# Nanobody variants against eukaryotic large ribosomal subunit protein eL30

Target, eL30: MAKKSKKNAGDNINAKLQLVMKSGKYQFGRKSCLKALRTGKGKLVVVSSNCPPIQRSVIEYYAMLSKCGVHDYHGDNNDLGTACGKLFRISCLIITDVGDSDIIKTNE

Starting nanobody, numbered sequentially along the chain: EVQLVESGGGLVQPGRSLTLSCAASGFTVSDAIMGWYRQAPGKQRELVAAITYEDTVYADSVKGRFTISRDNAKNSIYLQMNSLRPEDTALYYCAALLEGSDTDYWGQGTQVTVSS

Modelled complex:
């Protein structure tokens, strides 16, 4: 019998991100992500596969200190930008309100 | 041209102190996220300490013993290493992530060896 599960983390997360873009609150970029993490406003931070190492290290540190999950997106900053429906590259995205999306349950 | 030049490494006995310096050129250190990483033989490079726009970050293994600082007048960052242990032995790298950059810049590293 062929594989029953068609679940793909990348495909699943993209749909959830699109719902966040439509119904949630978010910001893009290094400074916005770090500020939201430092102030405890972040619910989930999504980082591209090519996120610069020091940026990733600092994000992980602040996420550990807060109730913010870290999702390693399986794609580079071009892929993440496209997944969010944007015409620009995104190395990190901070979600402060998931809206109607269940994206956080995927990263618990 | 962006350059990072580490200095201050050496051989020291356990329990002693060292200060590492990283002189930056080609950018202003206050406009960047700056950090110290280290790599011991056969291990992955790991973050030791970072200084961000608003705060400092330390690895658990060095918290309370190491202090990162920034001197804007000398365009440099420092790592004060106290109570050194053999497990602190590593090649220490200065790293910078400039405003607007998608990549880190790295220095050549300075060796710290802690042995009795």
């Amino acid at each position: 019998m062929a594989k029953k599960s068609k679940k793909n983390a990348g495909d699943n997360i993209n749909a959830k991100l699109q719902l966040v873009m439509k119904s949630g609150k978010y910001q893009f970029g290094r400074k916005s992500c770090l500020k939201a993490l430092r102030t405890g406003k972040g619910k989930l931070v999504v980082v591209s596969s090519n996120c610069p190492p020091i940026q990733r290290s600092v994000i992980e540190y602040y996420a550990m200190l807060s109730k913010c999950g870290v999702h390693d997106y399986h794609g580079d900053n071009n892929d993440l930008g496209t997944a969010c429906g944007k015409l620009f590259r995104i190395s990190c995205l901070i979600i402060t309100d998931v809206g109607d999306s269940d994206i956080i349950k995927t990263n618990e | 041209e962006v350059q990072l030049v580490e200095s201050g490494g050496g051989l020291v006995q356990p329990g002693r102190s060292l200060t590492l310096s990283c002189a930056a050129s080609g950018f202003t250190v206050s406009d960047a996220i700056m950090g110290w990483y280290r790599q011991a033989p056969g291990k992955q490079r790991e973050l030791v300490a970072a200084i961000t726009y608003e705060d400092t970050v330390y690895a658990d293994s060095v918290k309370g013993r190491f202090t990162i600082s920034r001197d804007n007048a000398k365009n440099s960052i420092y790592l004060q290493m106290n109570s050194l242990r053999p497990e602190d032995t590593a090649l220490y790298y200065c790293a910078a992530l400039l405003e607007g950059s998608d990549t880190d810049y790295w220095g050549q590293g300075t060796q710290v060896t802690v042995s009795s």

All structures and outcomes here were predicted by computation, and none was measured.

## The binder's loops along the target helices

Round 1 put valine in place of Thr52, a CDR2 residue that rested against target Val58. The variant ranked better and became the baseline. Valine kept that contact, and binder Ala95 now met target Ile54. Trading a hydroxyl for a methyl at nearly constant size probably suited the nonpolar neighbour.

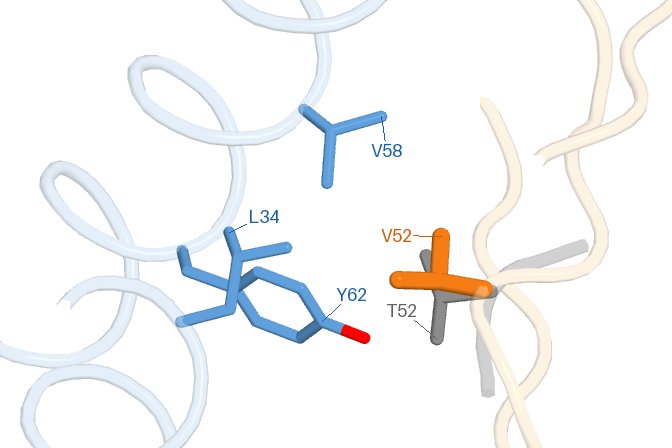
Valine (orange) in place of Thr52 (gray), with target Leu34, Val58 and Tyr62 in blue. In every panel, a dashed line is a polar contact in that particular model; a bond that most other predictions lack is treated as absent in the text.

Round 2 tried valine in place of Ile33, which reached from CDR1 to target Arg30 and Ile54. It ranked far worse. No reliable binding arrangement emerged, which suggests that even one carbon's worth of lost packing mattered here.

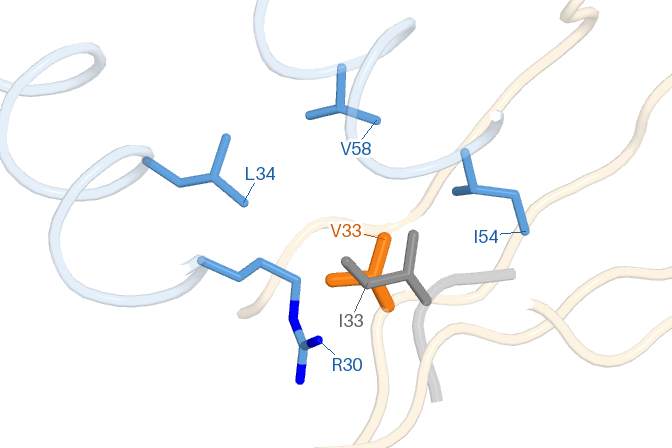
Valine in place of Ile33, near target Arg30 and Ile54.

In round 3, valine went in place of CDR2's Asp55, which lay against target Arg38 and hydrogen-bonded to target Tyr62. The modelled interface deteriorated sharply. Valine still touched Arg38, but losing the hydrogen bond and the negative charge beside that arginine was probably costly.

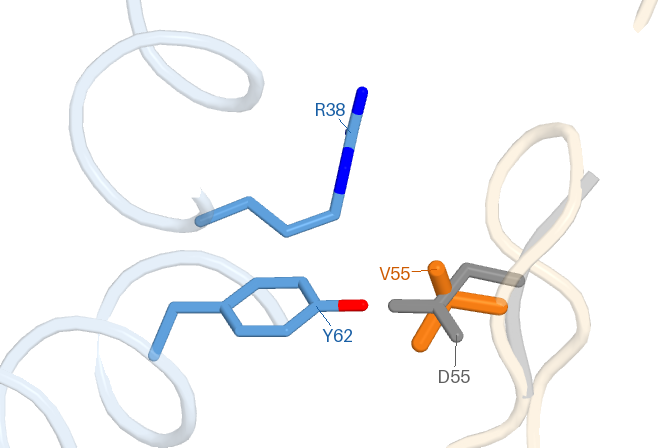
Valine in place of Asp55, near target Arg38 and Tyr62.

Round 4 tested isoleucine in place of Leu97, a CDR3 residue nestled among target Arg30, Pro52, Ile54 and Gln55. This ranked far worse, and the nanobody could not be placed with confidence. The two residues are isomers, so the position of the branch was the likely problem.

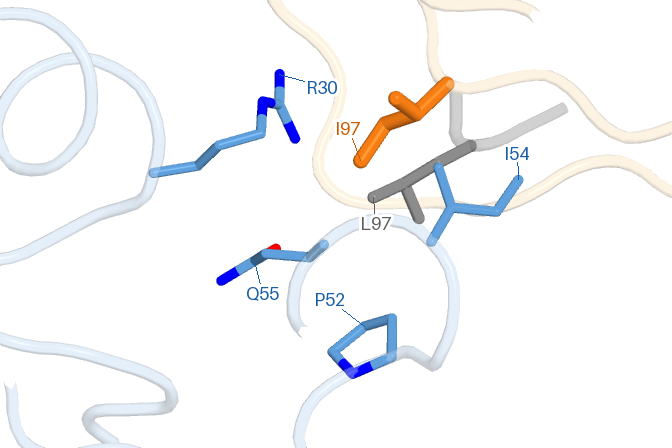
Isoleucine in place of Leu97, among target Arg30, Pro52, Ile54 and Gln55.

Round 5 put arginine in place of Ile33, the neighbour of target Arg30 and Ile54. The design ranked far worse, with no dependable model of the complex. A long cationic side chain presumably fitted poorly between another arginine and a hydrophobic residue.

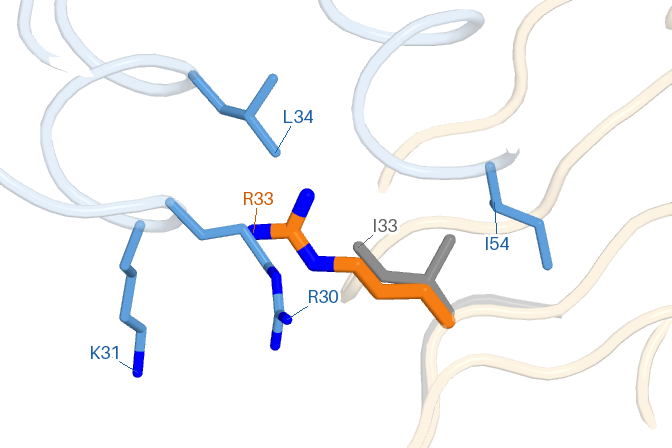
Arginine in place of Ile33, overlaid on the baseline pose near target Arg30 and Ile54.

Round 6 introduced tryptophan in place of CDR3's Ala96, which only grazed target Ile54. It ranked far below the baseline. The binding geometry became uncertain, perhaps because the base of the loop had no room for an indole ring.

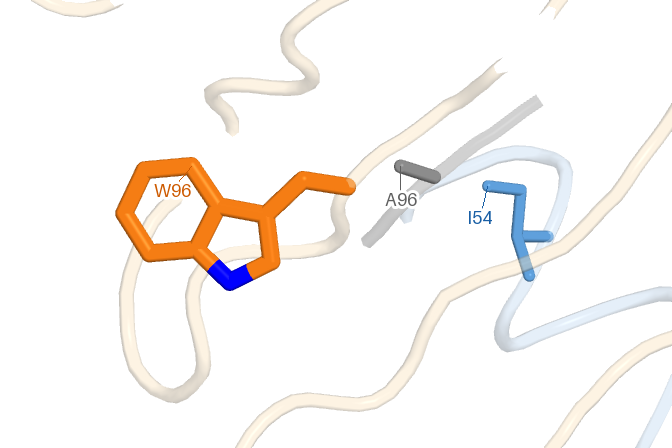
Tryptophan in place of Ala96, near target Ile54.

## CDR2 and the neighbouring CDR1

Round 7 tried isoleucine in place of Val57, which sat in CDR2 against target Tyr61 and Tyr62. The modelled interface improved, and the mutation joined Val52 in the baseline. Isoleucine kept both tyrosines and also reached target Val58, although binder Tyr37 lost its packing against target Ser57. The added carbon probably filled space along the helix.

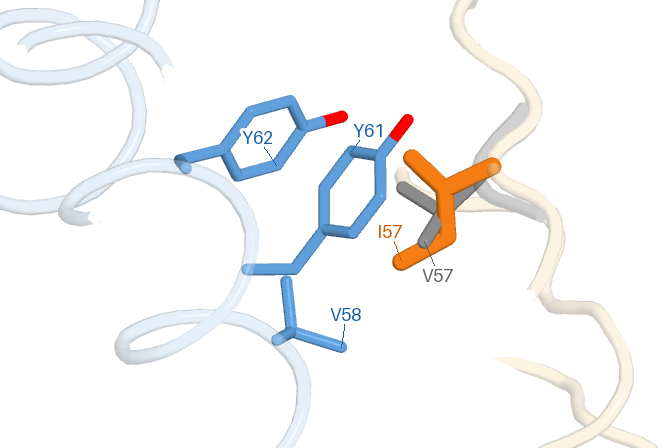
Isoleucine in place of Val57, beside target Val58, Tyr61 and Tyr62.

In round 8, valine went in place of Met34, a CDR1 residue with no consistent target contact. The ranking was essentially unchanged, so methionine stayed. Valine made no steady contact either, though binder Tyr37 again leaned on target Ser57. Position 34 likely faced into the nanobody's own core.

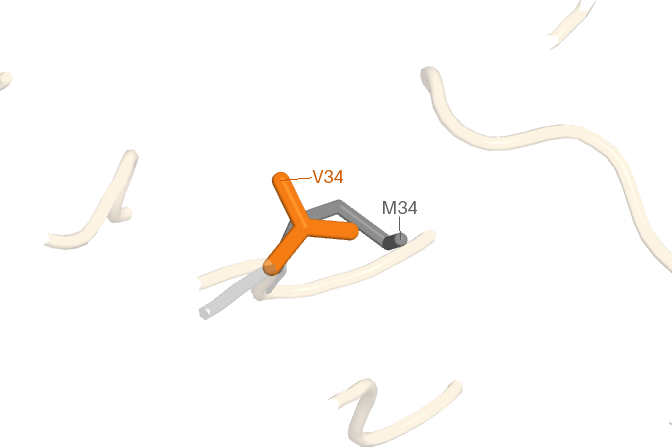
Valine in place of Met34, with no target residue close enough to show.

Round 9 put aspartate in place of Tyr53, which lay along target Lys31 from CDR2. The variant ranked about level and was not kept. Aspartate formed a salt bridge to target Arg38, which also gained a hydrogen bond with the backbone of binder Val52. These gains may simply have offset the lost Lys31 contact.

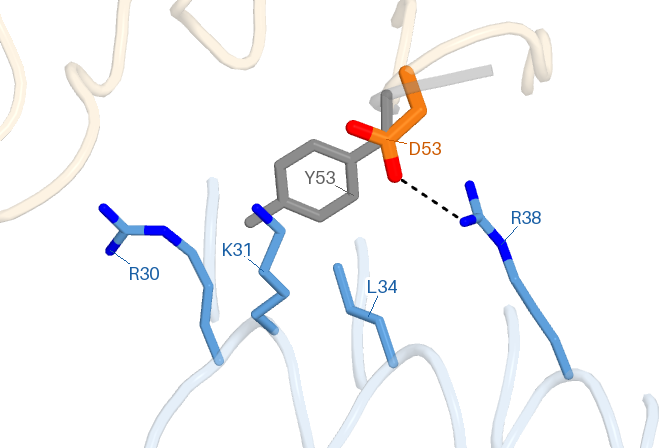
Aspartate in place of Tyr53, near target Lys31 and Arg38.

## CDR3 beside target Pro52 and Arg30

Round 10 tested tyrosine in place of Asp104, which touched target Pro52 and Ile54 and hydrogen-bonded to the latter's backbone. It ranked better and was carried forward. Tyrosine lay against target Pro52 and Pro53. Binder Glu99 and Asp102 gained salt bridges to target Arg30, and Asp102 also met Pro52, while binder Ala95 lost touch with Ile54. Aromatic rings pair well with prolines, and that, with the new salt bridges, plausibly outweighed the lost hydrogen bond.

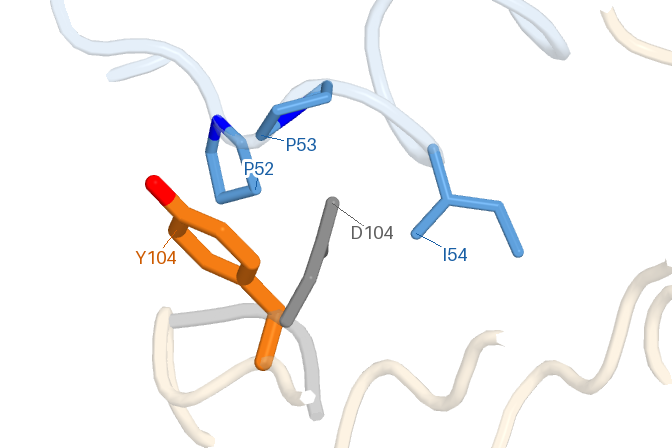
Tyrosine in place of Asp104, beside target Pro52, Pro53 and Ile54.

Round 11 brought glutamate in place of Gly100, which just brushed target Arg30. The ranking hardly moved, and glycine was retained. Glutamate's contact was equally faint, and binder Glu99 lost its salt bridge to Arg30, so extra acid here apparently offered little.

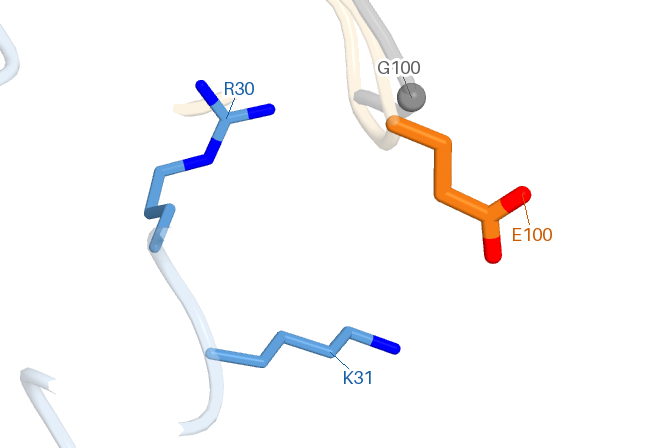
Glutamate in place of Gly100, near target Arg30 and Lys31.

## The surface around target Leu34, Ile54 and Val58

Round 12 put phenylalanine in place of Val52, which contacted target Val58. The modelled interface deteriorated. The ring reached target Tyr62 as well as Val58, and binder Ile33 picked up target Arg30, but binder Glu99 and Asp102 both lost their salt bridges to that arginine. The extra bulk may have shifted how the nanobody sat.

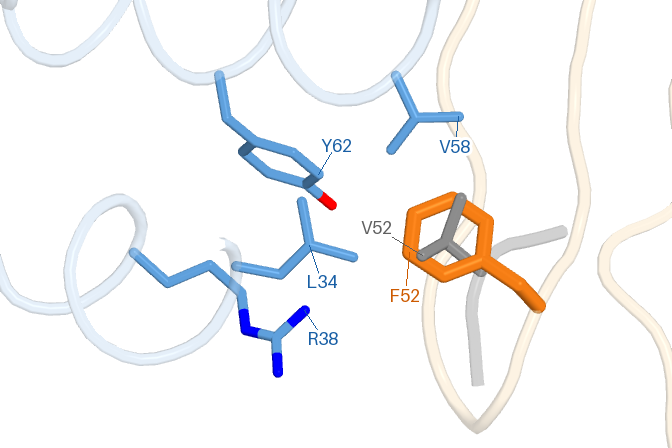
Phenylalanine in place of Val52, near target Val58 and Tyr62.

In round 13, arginine went in place of CDR1's Gly35, which made only glancing contact with target Ile54. The variant ranked far worse. The prediction did not settle on a complex, possibly because the target helix lay too close to admit a long side chain.

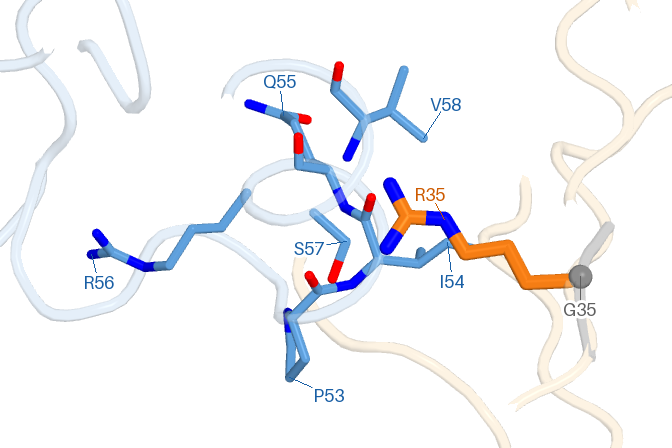
Arginine in place of Gly35, overlaid on the baseline pose beside target Pro53 through Val58.

Round 14 tried tryptophan in place of Tyr53, the partner of target Lys31. It ranked far worse. Tryptophan kept Lys31 and added target Leu34, so the contacts did not explain the drop.

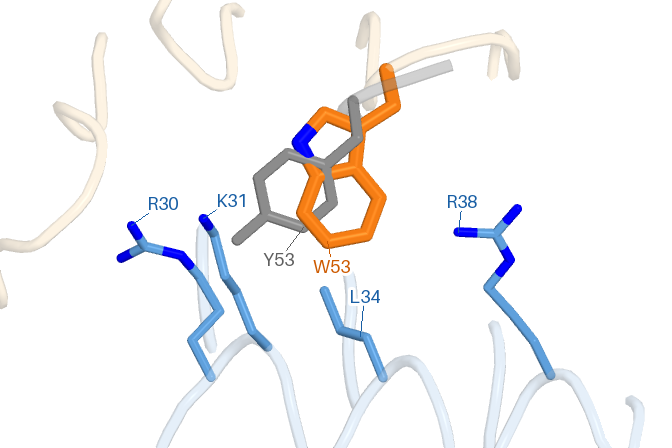
Tryptophan in place of Tyr53, near target Lys31 and Leu34.

Round 15 used leucine in place of Ile33, which in this baseline touched only target Ile54. The two designs ranked about equally, and isoleucine stayed. Leucine leaned on target Arg30 instead. Set beside the valine and arginine results, this suggested that an aliphatic side chain of this size mattered more than its exact branching.

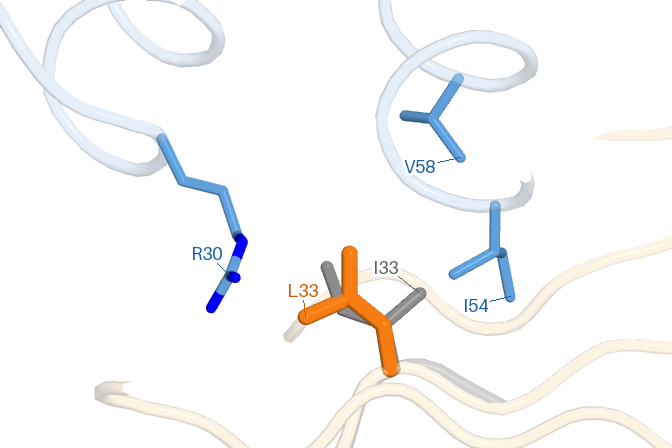
Leucine in place of Ile33, near target Arg30, Ile54 and Val58.

Round 16 put arginine in place of Leu97, still surrounded by target Arg30, Pro52, Ile54 and Gln55. The result ranked far worse and gave no trustworthy docked structure. A longer, charged side chain probably could not settle into that snug spot beside Arg30.

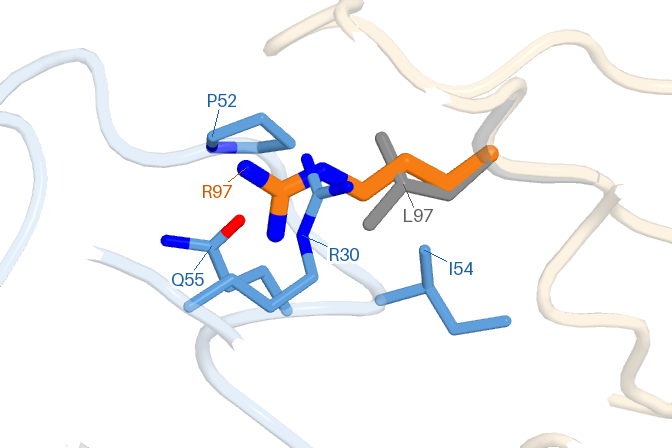
Arginine in place of Leu97, overlaid on the baseline pose among target Arg30, Pro52, Ile54 and Gln55.

Round 17 tested phenylalanine in place of Gly35, with its light touch on target Ile54. This ranked far below the baseline, and the nanobody's placement was uncertain. Since a nonpolar ring fared like arginine, crowding seemed a likelier cause than charge.

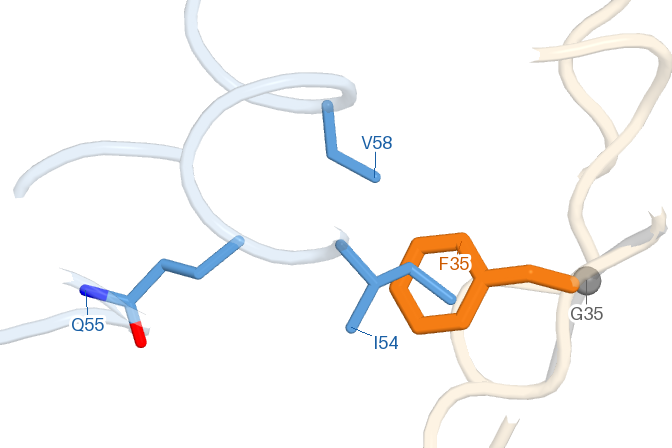
Phenylalanine in place of Gly35, overlaid on the baseline pose near target Ile54, Gln55 and Val58.

Round 18 introduced methionine in place of Ile57, which spanned target Val58, Tyr61 and Tyr62. The modelled interface deteriorated greatly. Methionine kept the same partners, binder Tyr37 regained its packing against target Ser57, and the backbone of binder Tyr58 hydrogen-bonded to target Tyr61. The contacts did not account for the result, though methionine's flexibility may have played a part.

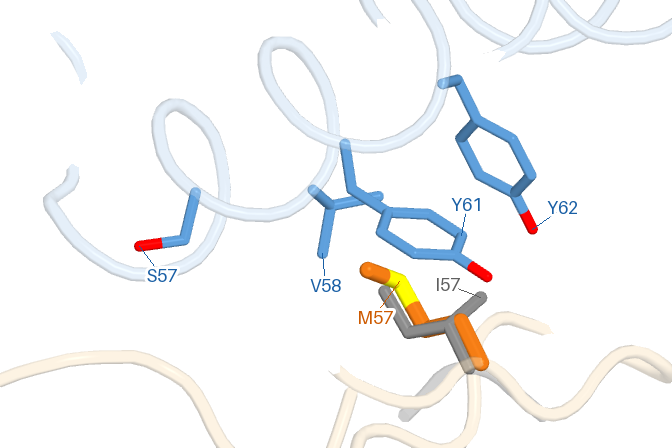
Methionine in place of Ile57, beside target Ser57, Val58, Tyr61 and Tyr62.

## The interface as a whole

The best design carried valine in place of Thr52, isoleucine in place of Val57 and tyrosine in place of Asp104. It ranked far better than the start, and its interface was predicted with confidence.

Its sequence: EVQLVESGGGLVQPGRSLTLSCAASGFTVSDAIMGWYRQAPGKQRELVAAIVYEDTIYADSVKGRFTISRDNAKNSIYLQMNSLRPEDTALYYCAALLEGSDTYYWGQGTQVTVSS

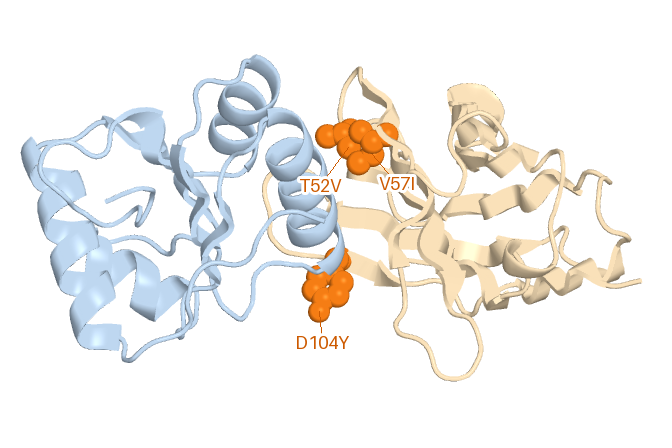
The whole complex, with eL30 pale blue, the nanobody pale orange and the side chains that differ from the start as orange spheres.

Against eL30, the predictions favor closely fitted aliphatic side chains in the binder: Leu97 among target Arg30, Pro52, Ile54 and Gln55, isoleucine or leucine at position 33, Val52 on target Val58, and Ile57 across target Val58, Tyr61 and Tyr62. Binder framework residues Tyr37, Leu47 and Trp106 also contacted the target helix between Pro53 and Ser57, but were never varied.

Around that centre, the models favor an aromatic residue at binder position 104 over target Pro52 and Pro53, and binder Asp55 as a hydrogen-bond partner for target Tyr62. They also favor a CDR3 that holds target Arg30 through the acids Glu99 and Asp102 and the backbone of Leu98 and Ser101.

The predictions argue against bulk at binder Gly35, Val52 and Ala96, arginine at positions 33 and 97, tryptophan at 53 and valine at 55. Conservative mutations also call for care, since valine at 33, isoleucine at 97 and methionine at 57 all preserved hydrophobicity yet ranked far worse.